Editing a nanobody against a PqqD family chaperone

How can one binder suit a surface that mixes aromatic rings, aliphatic side chains, acidic groups and polar backbone? Nonpolar groups gain from burial, while polar groups that give up water need new partners. The target here is a lasso peptide biosynthesis PqqD family chaperone from Actinomycetes, and the binder is a nanobody. Binding has not been measured, and all structures and effects come from a structure prediction model.

Target sequence: MFNFLRRSKRPVLTSASTEYGHVVLDESRGQYWHLNDSALQILQSLRDGGDRKTTADLLVSHYGISPESARHDVDVACKELEEVGLL

Starting nanobody: QVQLVESGGGLVQAGGSLRLSCAASGSTDRLLAMGWYRQAPGKQRELVAVILSTGGTYYADSVEGRSTISSDNAKNTVYLQLSSLKPEDTAVYYCNALVLTGGSVLGDEQYWGQGTQVTVSS

In silico complex, binder last:
Amino acid sequence: MFNFLRRSKRPVLTSASTEYGHVVLDESRGQYWHLNDSALQILQSLRDGGDRKTTADLLVSHYGISPESARHDVDVACKELEEVGLL
Amino acid sequence: QVQLVESGGGLVQAGGSLRLSCAASGSTDRLLAMGWYRQAPGKQRELVAVILSTGGTYYADSVEGRSTISSDNAKNTVYLQLSSLKPEDTAVYYCNALVLTGGSVLGDEQYWGQGTQVTVSS
């Protein structure tokens, strides 16, 4: 079962859980990818209007990692997600 | 490495039905999803349907209500049943698979079959 990631004017992304994370589908381009849990959280936060700092704070809170590690993870995820057109 | 082999394509009259098959072999223990794309002459390749290893399905609007994707895990095979076929369904149909690699943020690799031709005559 695919679920809407959010209601917005942007193209709709949908996601569905897998044993290892989530499949994310871009219906407008007919492409899909697999993201782990943290990558999906980063994607959702940034698409919901969050900035990188707020997104990193969510990772620190949720996963208990250092702020420096969270910032690095967000920066890496942003780059990869932008390259495939999800951001 | 995963290998995908499509079968079941052919020539069919409008209003008819076909069942496409895609057999996966190789390193399939981390298979996340399988899907079908199609490409008609002079058009971009488009997604038709996806089935996840967990059983979830997706259908493009152009085939919703006229297609069913299903799997037979014992045979590592995915099927696409097409019905009420129209000349605009004429295309090469490609099977694809998404396999977990455990790498970067996008943690997956895609494999493609060589395609099977579906031709719908009026």

Numbering is sequential along each chain, with no antibody scheme. Every design edits the baseline, the best nanobody so far.

1. Problem: In the nanobody's CDR3, Leu100 rests against target Tyr20 and Ser104 hydrogen-bonds to target Glu80. What do L100S and S104I do? Solution: They are predicted to destabilize the complex greatly, and the baseline stands. No reliable arrangement emerges, but losing both a nonpolar contact and a bonding hydroxyl may be responsible.

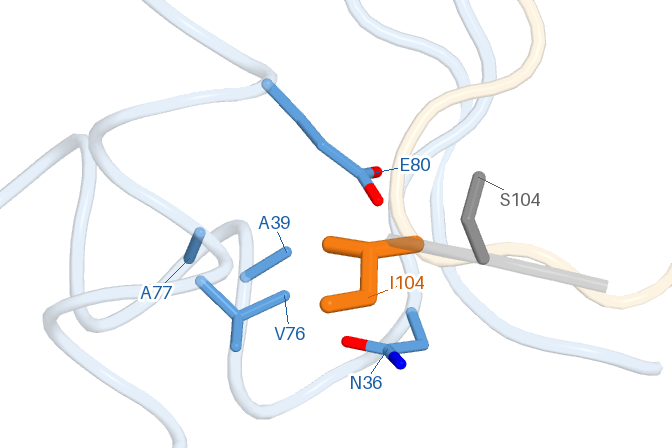
S104I with target Asn36, Ala77 and Glu80, the old side chain gray, the new one orange and the target's residues blue. Throughout, dashed lines are the polar contacts of just the one model drawn; the description keeps to bonds found in a majority of the models.

2. Problem: Tyr58 in CDR2 lies against target Leu25 and Glu27. Val105 in CDR3 touches target Ala77 and Glu80, its backbone bonding to the latter. How do Y58V and V105Y fare? Solution: The pair comes out behind in the prediction and is dropped. Its placement is uncertain; valine may cover too little at 58, or tyrosine may crowd the target helix.

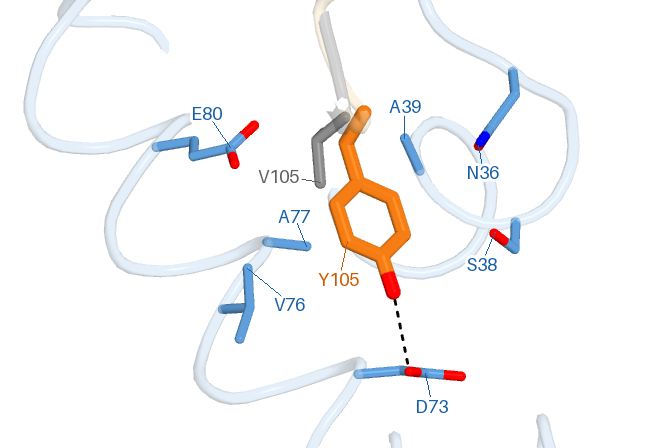
V105Y beside target Ala39, Ala77 and Glu80.

3. Problem: Leu98 in CDR3 contacts target Tyr32, while binder Val105 meets target Ala77 and Glu80. What follows from L98E and V105K? Solution: The calculation strongly disfavors this design and cannot place it with confidence. Bringing charges into two nonpolar contacts probably carries a cost in shedding water.

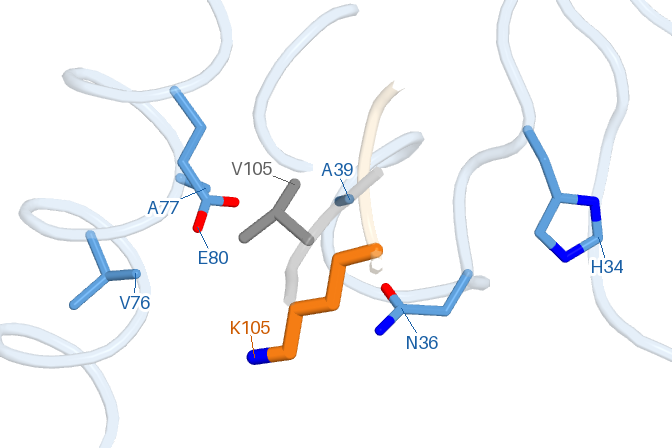
V105K near target Asn36, Ala77 and Glu80.

4. Problem: Thr54 in CDR2 bonds to the target's Ser17 backbone and touches its Thr18. Asn96 in CDR3 bonds to target Tyr32. What about T54Q with N96I? Solution: These edits are predicted to be very damaging, leaving no dependable contacts to inspect. Isoleucine cannot make asparagine's side-chain hydrogen bond, and glutamine may overshoot Ser17; either could contribute.

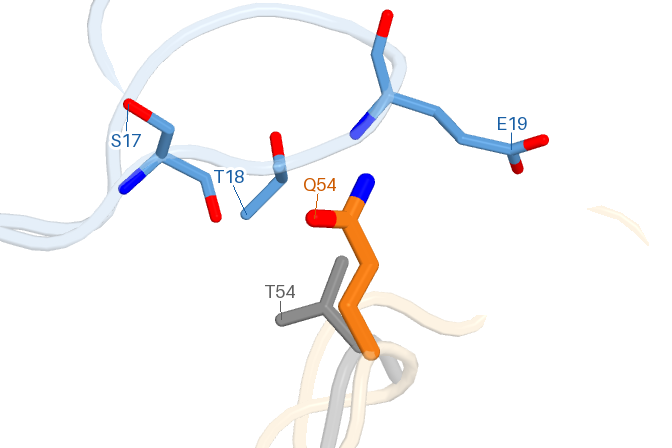
T54Q alongside target Ser17, Thr18 and Glu19.

5. Problem: Ser53 in CDR2 has no consistent partner, and binder Val105 sits against target Ala77 and Glu80. What happens with S53D and V105A? Solution: The design comes out ahead in the prediction and becomes the baseline. Asp53 touches target Thr18 and bonds to the Glu19 backbone, despite that residue's like charge. Ala105 still touches Ala77, while binder Leu106 gains packing and a backbone hydrogen bond with Glu80. The smaller alanine may let CDR3 settle against the helix, though the edits' contributions cannot be separated.

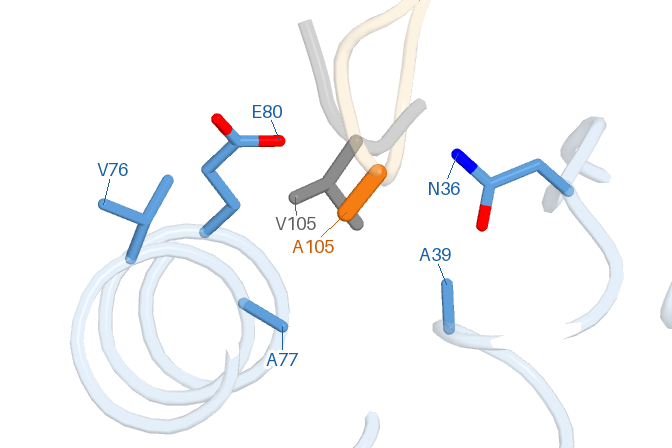
V105A facing target Ala39, Ala77 and Glu80.

6. Problem: Binder Tyr58 covers target Leu25 and Glu27, and Gly107 in CDR3 only grazes target His34. What do Y58W and G107N bring? Solution: Together they are predicted to stabilize the complex, and both carry forward. Trp58 keeps the packing and adds a hydrogen bond to Glu27. Asn107 pairs backbone to backbone with His34 and forms a further hydrogen bond to it. Elsewhere, binder Gly35 and Asn96 gain contacts with target Tyr32, as does framework Leu47 with target Leu25. Added polar pairing probably helps seat the whole face.

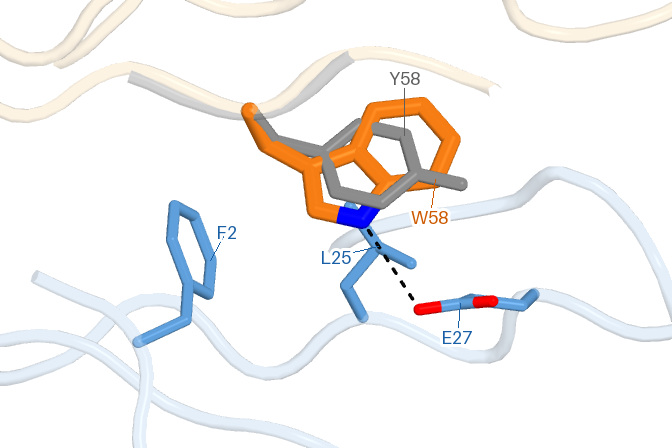
Y58W with target Phe2, Leu25 and Glu27.

7. Problem: Leu32 in CDR1 touches target Tyr20 and His34, and binder Leu100 shares Tyr20. What is the effect of L32V and L100Y? Solution: They are predicted to be tolerated, without gain, so the baseline stays. Both positions retain their partners, while Val32 adds target Thr18 and Tyr100 adds His34. The extra contacts do not explain the level result.

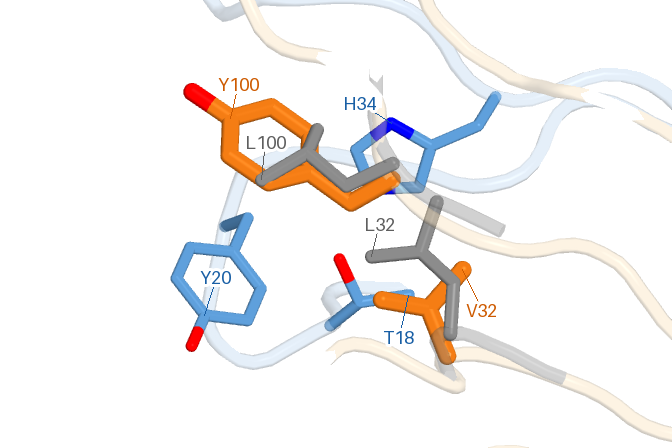
L32V and L100Y around target Thr18, Tyr20 and His34.

8. Problem: Binder Leu32 meets target Tyr20 and His34, and binder Ser104 now bonds through its backbone to target Asn36. How does L32V do with S104G? Solution: The prediction is essentially unchanged, and neither edit is kept. Val32 again adds Thr18. Gly104 preserves the backbone bond, suggesting that the serine hydroxyl is dispensable in this baseline.

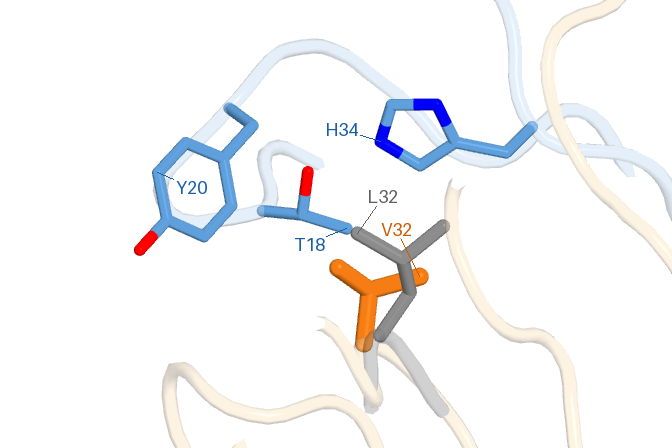
L32V next to target Thr18, Tyr20 and His34.

9. Problem: With the same baseline contacts to target Tyr20, His34 and Asn36, what comes of combining L32V, L100Y and S104G? Solution: This design comes out level in the prediction and is set aside. The new residues repeat their contacts from designs 7 and 8, so these positions appear to allow some variety.

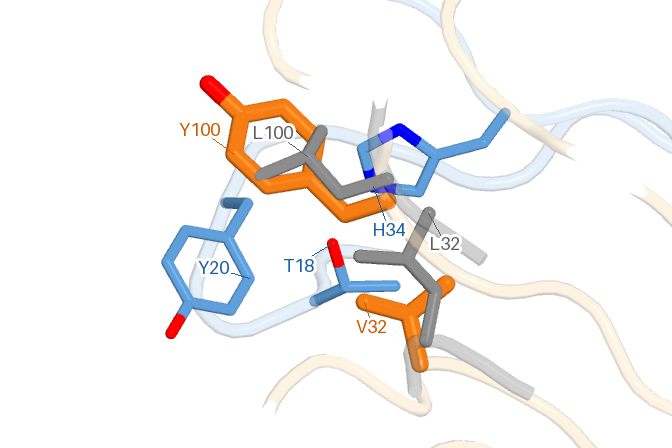
L32V and L100Y with target Thr18, Tyr20 and His34.

10. Problem: Binder Leu98 lies on target Tyr32 and Trp33. Binder Ala105 touches target Ala77, its backbone bonding to Asn36 and Glu80. What do L98T and A105K change? Solution: The design falls far behind in the prediction. Thr98 hydrogen-bonds to Tyr32 but gives up the aromatic packing. Lys105 stretches over target Ala39, Asp73, Ala77 and Glu80 without the backbone bonds, and binder Gly35 and Leu47 lose their contacts with Tyr32 and Leu25, respectively. The new interactions seem a poor trade for close seating.

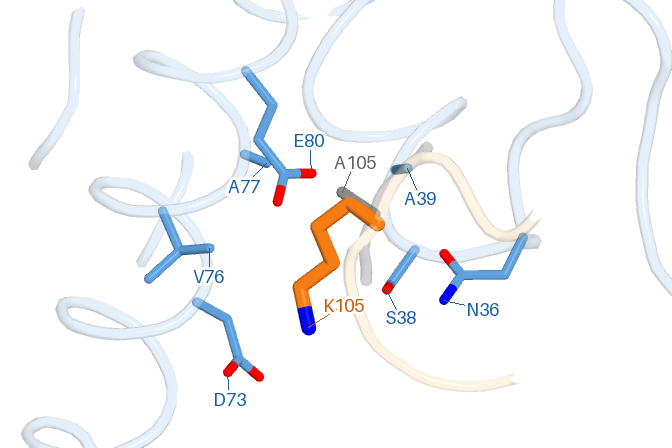
A105K among target Ala39, Asp73, Ala77 and Glu80.

11. Problem: Ala33 in CDR1 brushes target Val23 and Tyr32, and binder Asn96 bonds to and rests on Tyr32. Leu106 in CDR3 nestles among target Trp33, Leu35, Glu80, Leu81 and Val84. How do A33K, N96R and L106G fare? Solution: They are predicted to be severely damaging, and no trustworthy complex results. Glycine probably leaves a hydrophobic pocket empty, while the long cationic side chains may crowd Tyr32.

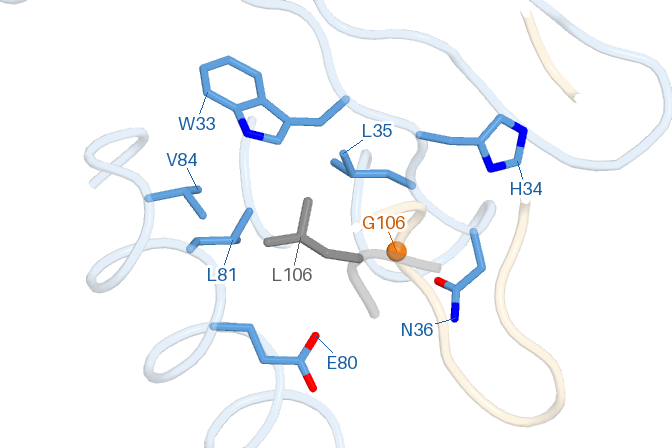
L106G laid onto the earlier design's pose, with target Trp33, Leu35, Leu81 and Val84.

12. Problem: Val50 in CDR2 presses on target Tyr32, and binder Asn107 bonds to target His34. What results from V50A and N107R? Solution: The pair is heavily disfavored by the calculation, with its docking left uncertain. Alanine may cover Tyr32 poorly, and arginine may be too long to reproduce asparagine's bonding.

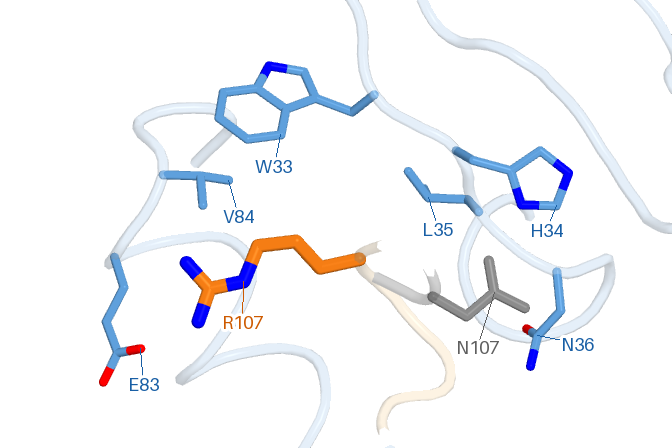
N107R near target Trp33, His34 and Asn36.

13. Problem: Gly35 in CDR1 bonds through its backbone to target Tyr32, binder Leu106 fills the pocket by target Trp33 and Leu35, and binder Asn107 pairs with target His34. What about G35Y, L106T and N107M? Solution: This set is predicted to destabilize the complex sharply. Without a credible structure the causes are conjecture: tyrosine may lack room, threonine may underfill the pocket, and methionine lacks asparagine's bonding amide.

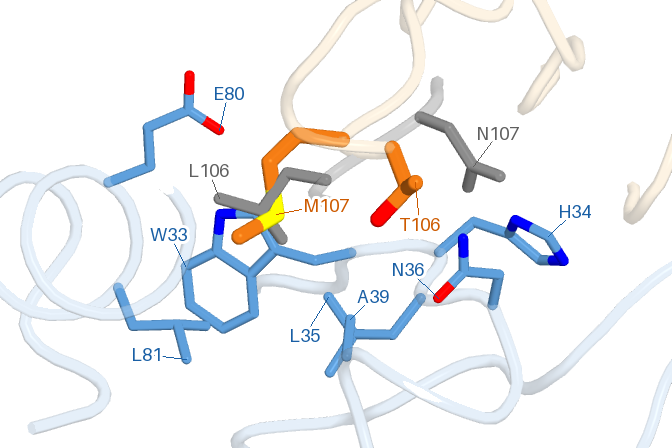
L106T and N107M beside target Trp33, His34, Leu35 and Glu80.

14. Problem: Binder Trp58 covers target Leu25 and bonds to Glu27, Ser104's backbone bonds to target Asn36, and Leu106 occupies the pocket. What do W58Y, S104R and L106F do? Solution: The calculation disfavors them, and the baseline holds. Arg104 adds target Val76 and Phe106 adds target Leu86, but Tyr58 lacks the Glu27 bond. Binder Gly35 and Leu47 also release Tyr32 and Leu25. The smaller ring at 58 or the added bulk in CDR3 may shift the nanobody.

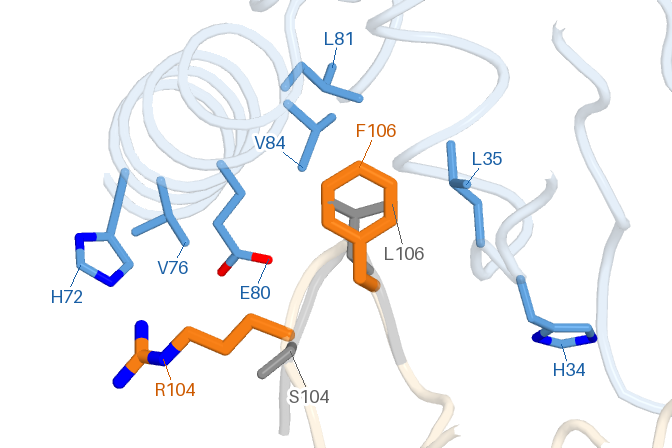
L106F and S104R with target Leu35, Val76, Glu80 and Val84.

15. Problem: In CDR2, Leu52 touches target Ala16 and Val23, and Asp53 meets target Thr18 and Glu19. Binder Ser104 bonds to target Asn36. How do L52I, D53Y and S104V compare? Solution: They are predicted to be tolerated but no better, and are not kept. Tyr53 retains the Glu19 backbone bond without the like charge, and Val104 adds target Val76. However, Ile52 loses Ala16, binder Thr54 loses Ser17 and Thr18, and binder Leu32 loses Tyr20. Gains and losses plausibly cancel.

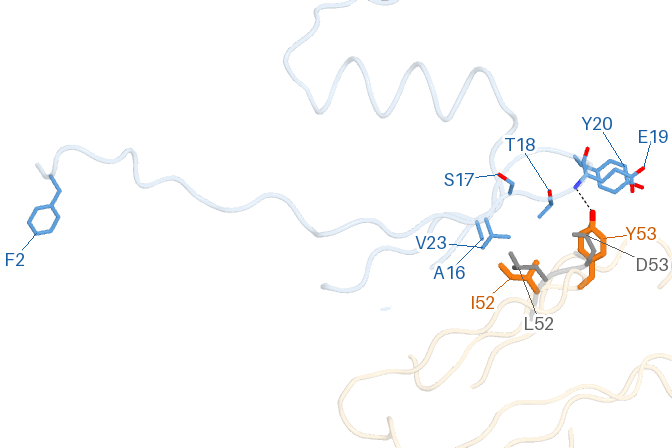
D53Y and L52I near target Ala16, Thr18, Glu19 and Val23.

16. Problem: Arg30 in CDR1 leans on target Tyr20, and Gly56 in CDR2 has no regular partner. Asp108 in CDR3 touches target His34 and bonds to its backbone. What follows from R30H, G56A and D108H? Solution: The combination is predicted to be advantageous and becomes the baseline. His30 keeps Tyr20, Ala56 makes no lasting contact, and His108 retains the His34 interactions while adding target Trp33. Binder Asp53 gains packing on Glu19, though binder Gln110 loses its bond to the Tyr32 backbone. The ring against Trp33 is a plausible contributor, but no design isolates it.

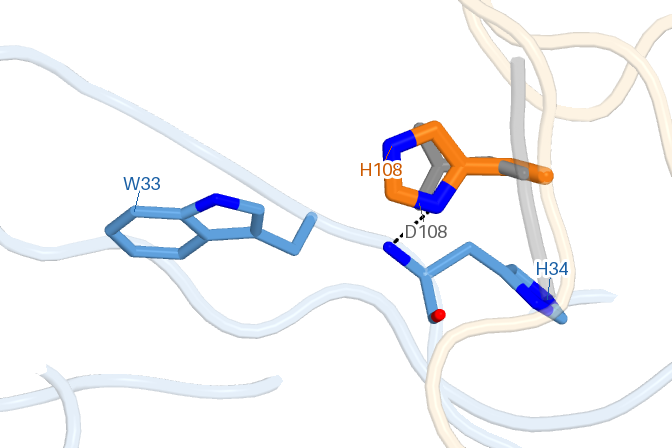
D108H with target Trp33 and His34.

Design 16 is the best overall and comes out far ahead of the start in the prediction, with a confidently modelled interface. It carries R30H, S53D, G56A, Y58W, V105A, G107N and D108H.

Final nanobody: QVQLVESGGGLVQAGGSLRLSCAASGSTDHLLAMGWYRQAPGKQRELVAVILDTGATWYADSVEGRSTISSDNAKNTVYLQLSSLKPEDTAVYYCNALVLTGGSALNHEQYWGQGTQVTVSS

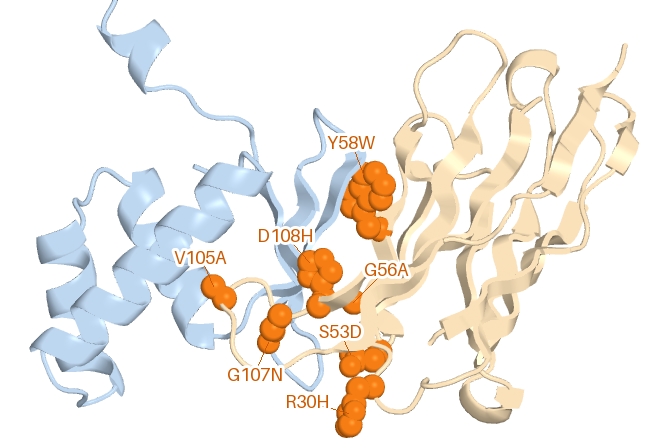
The whole final complex, with the target pale blue, the binder pale orange and side chains that differ from the start as orange spheres.

The predictions favor a CDR3 that follows the target's Tyr32 to Asn36 stretch and its neighboring helix: small alanine at 105, leucine in the pocket at 106, and hydrogen-bonding asparagine and histidine at 107 and 108. Around target Tyr32, they favor keeping binder Gly35, Tyr37, Val50, Asn96 and Leu98. In CDR2, the favored designs have tryptophan at 58 over target Leu25 and Glu27, with Asp53 and Thr54 bonding to the target backbone. Binder positions 32, 100 and 104 allow some variety.

Because edits always come in groups, the cautions are inferences. The calculation disfavors designs with lysine or tyrosine at 105, smaller or aromatic replacements at 106, long side chains at 107, or new charges around target Tyr32. Extra contacts alone do not ensure stronger predicted binding.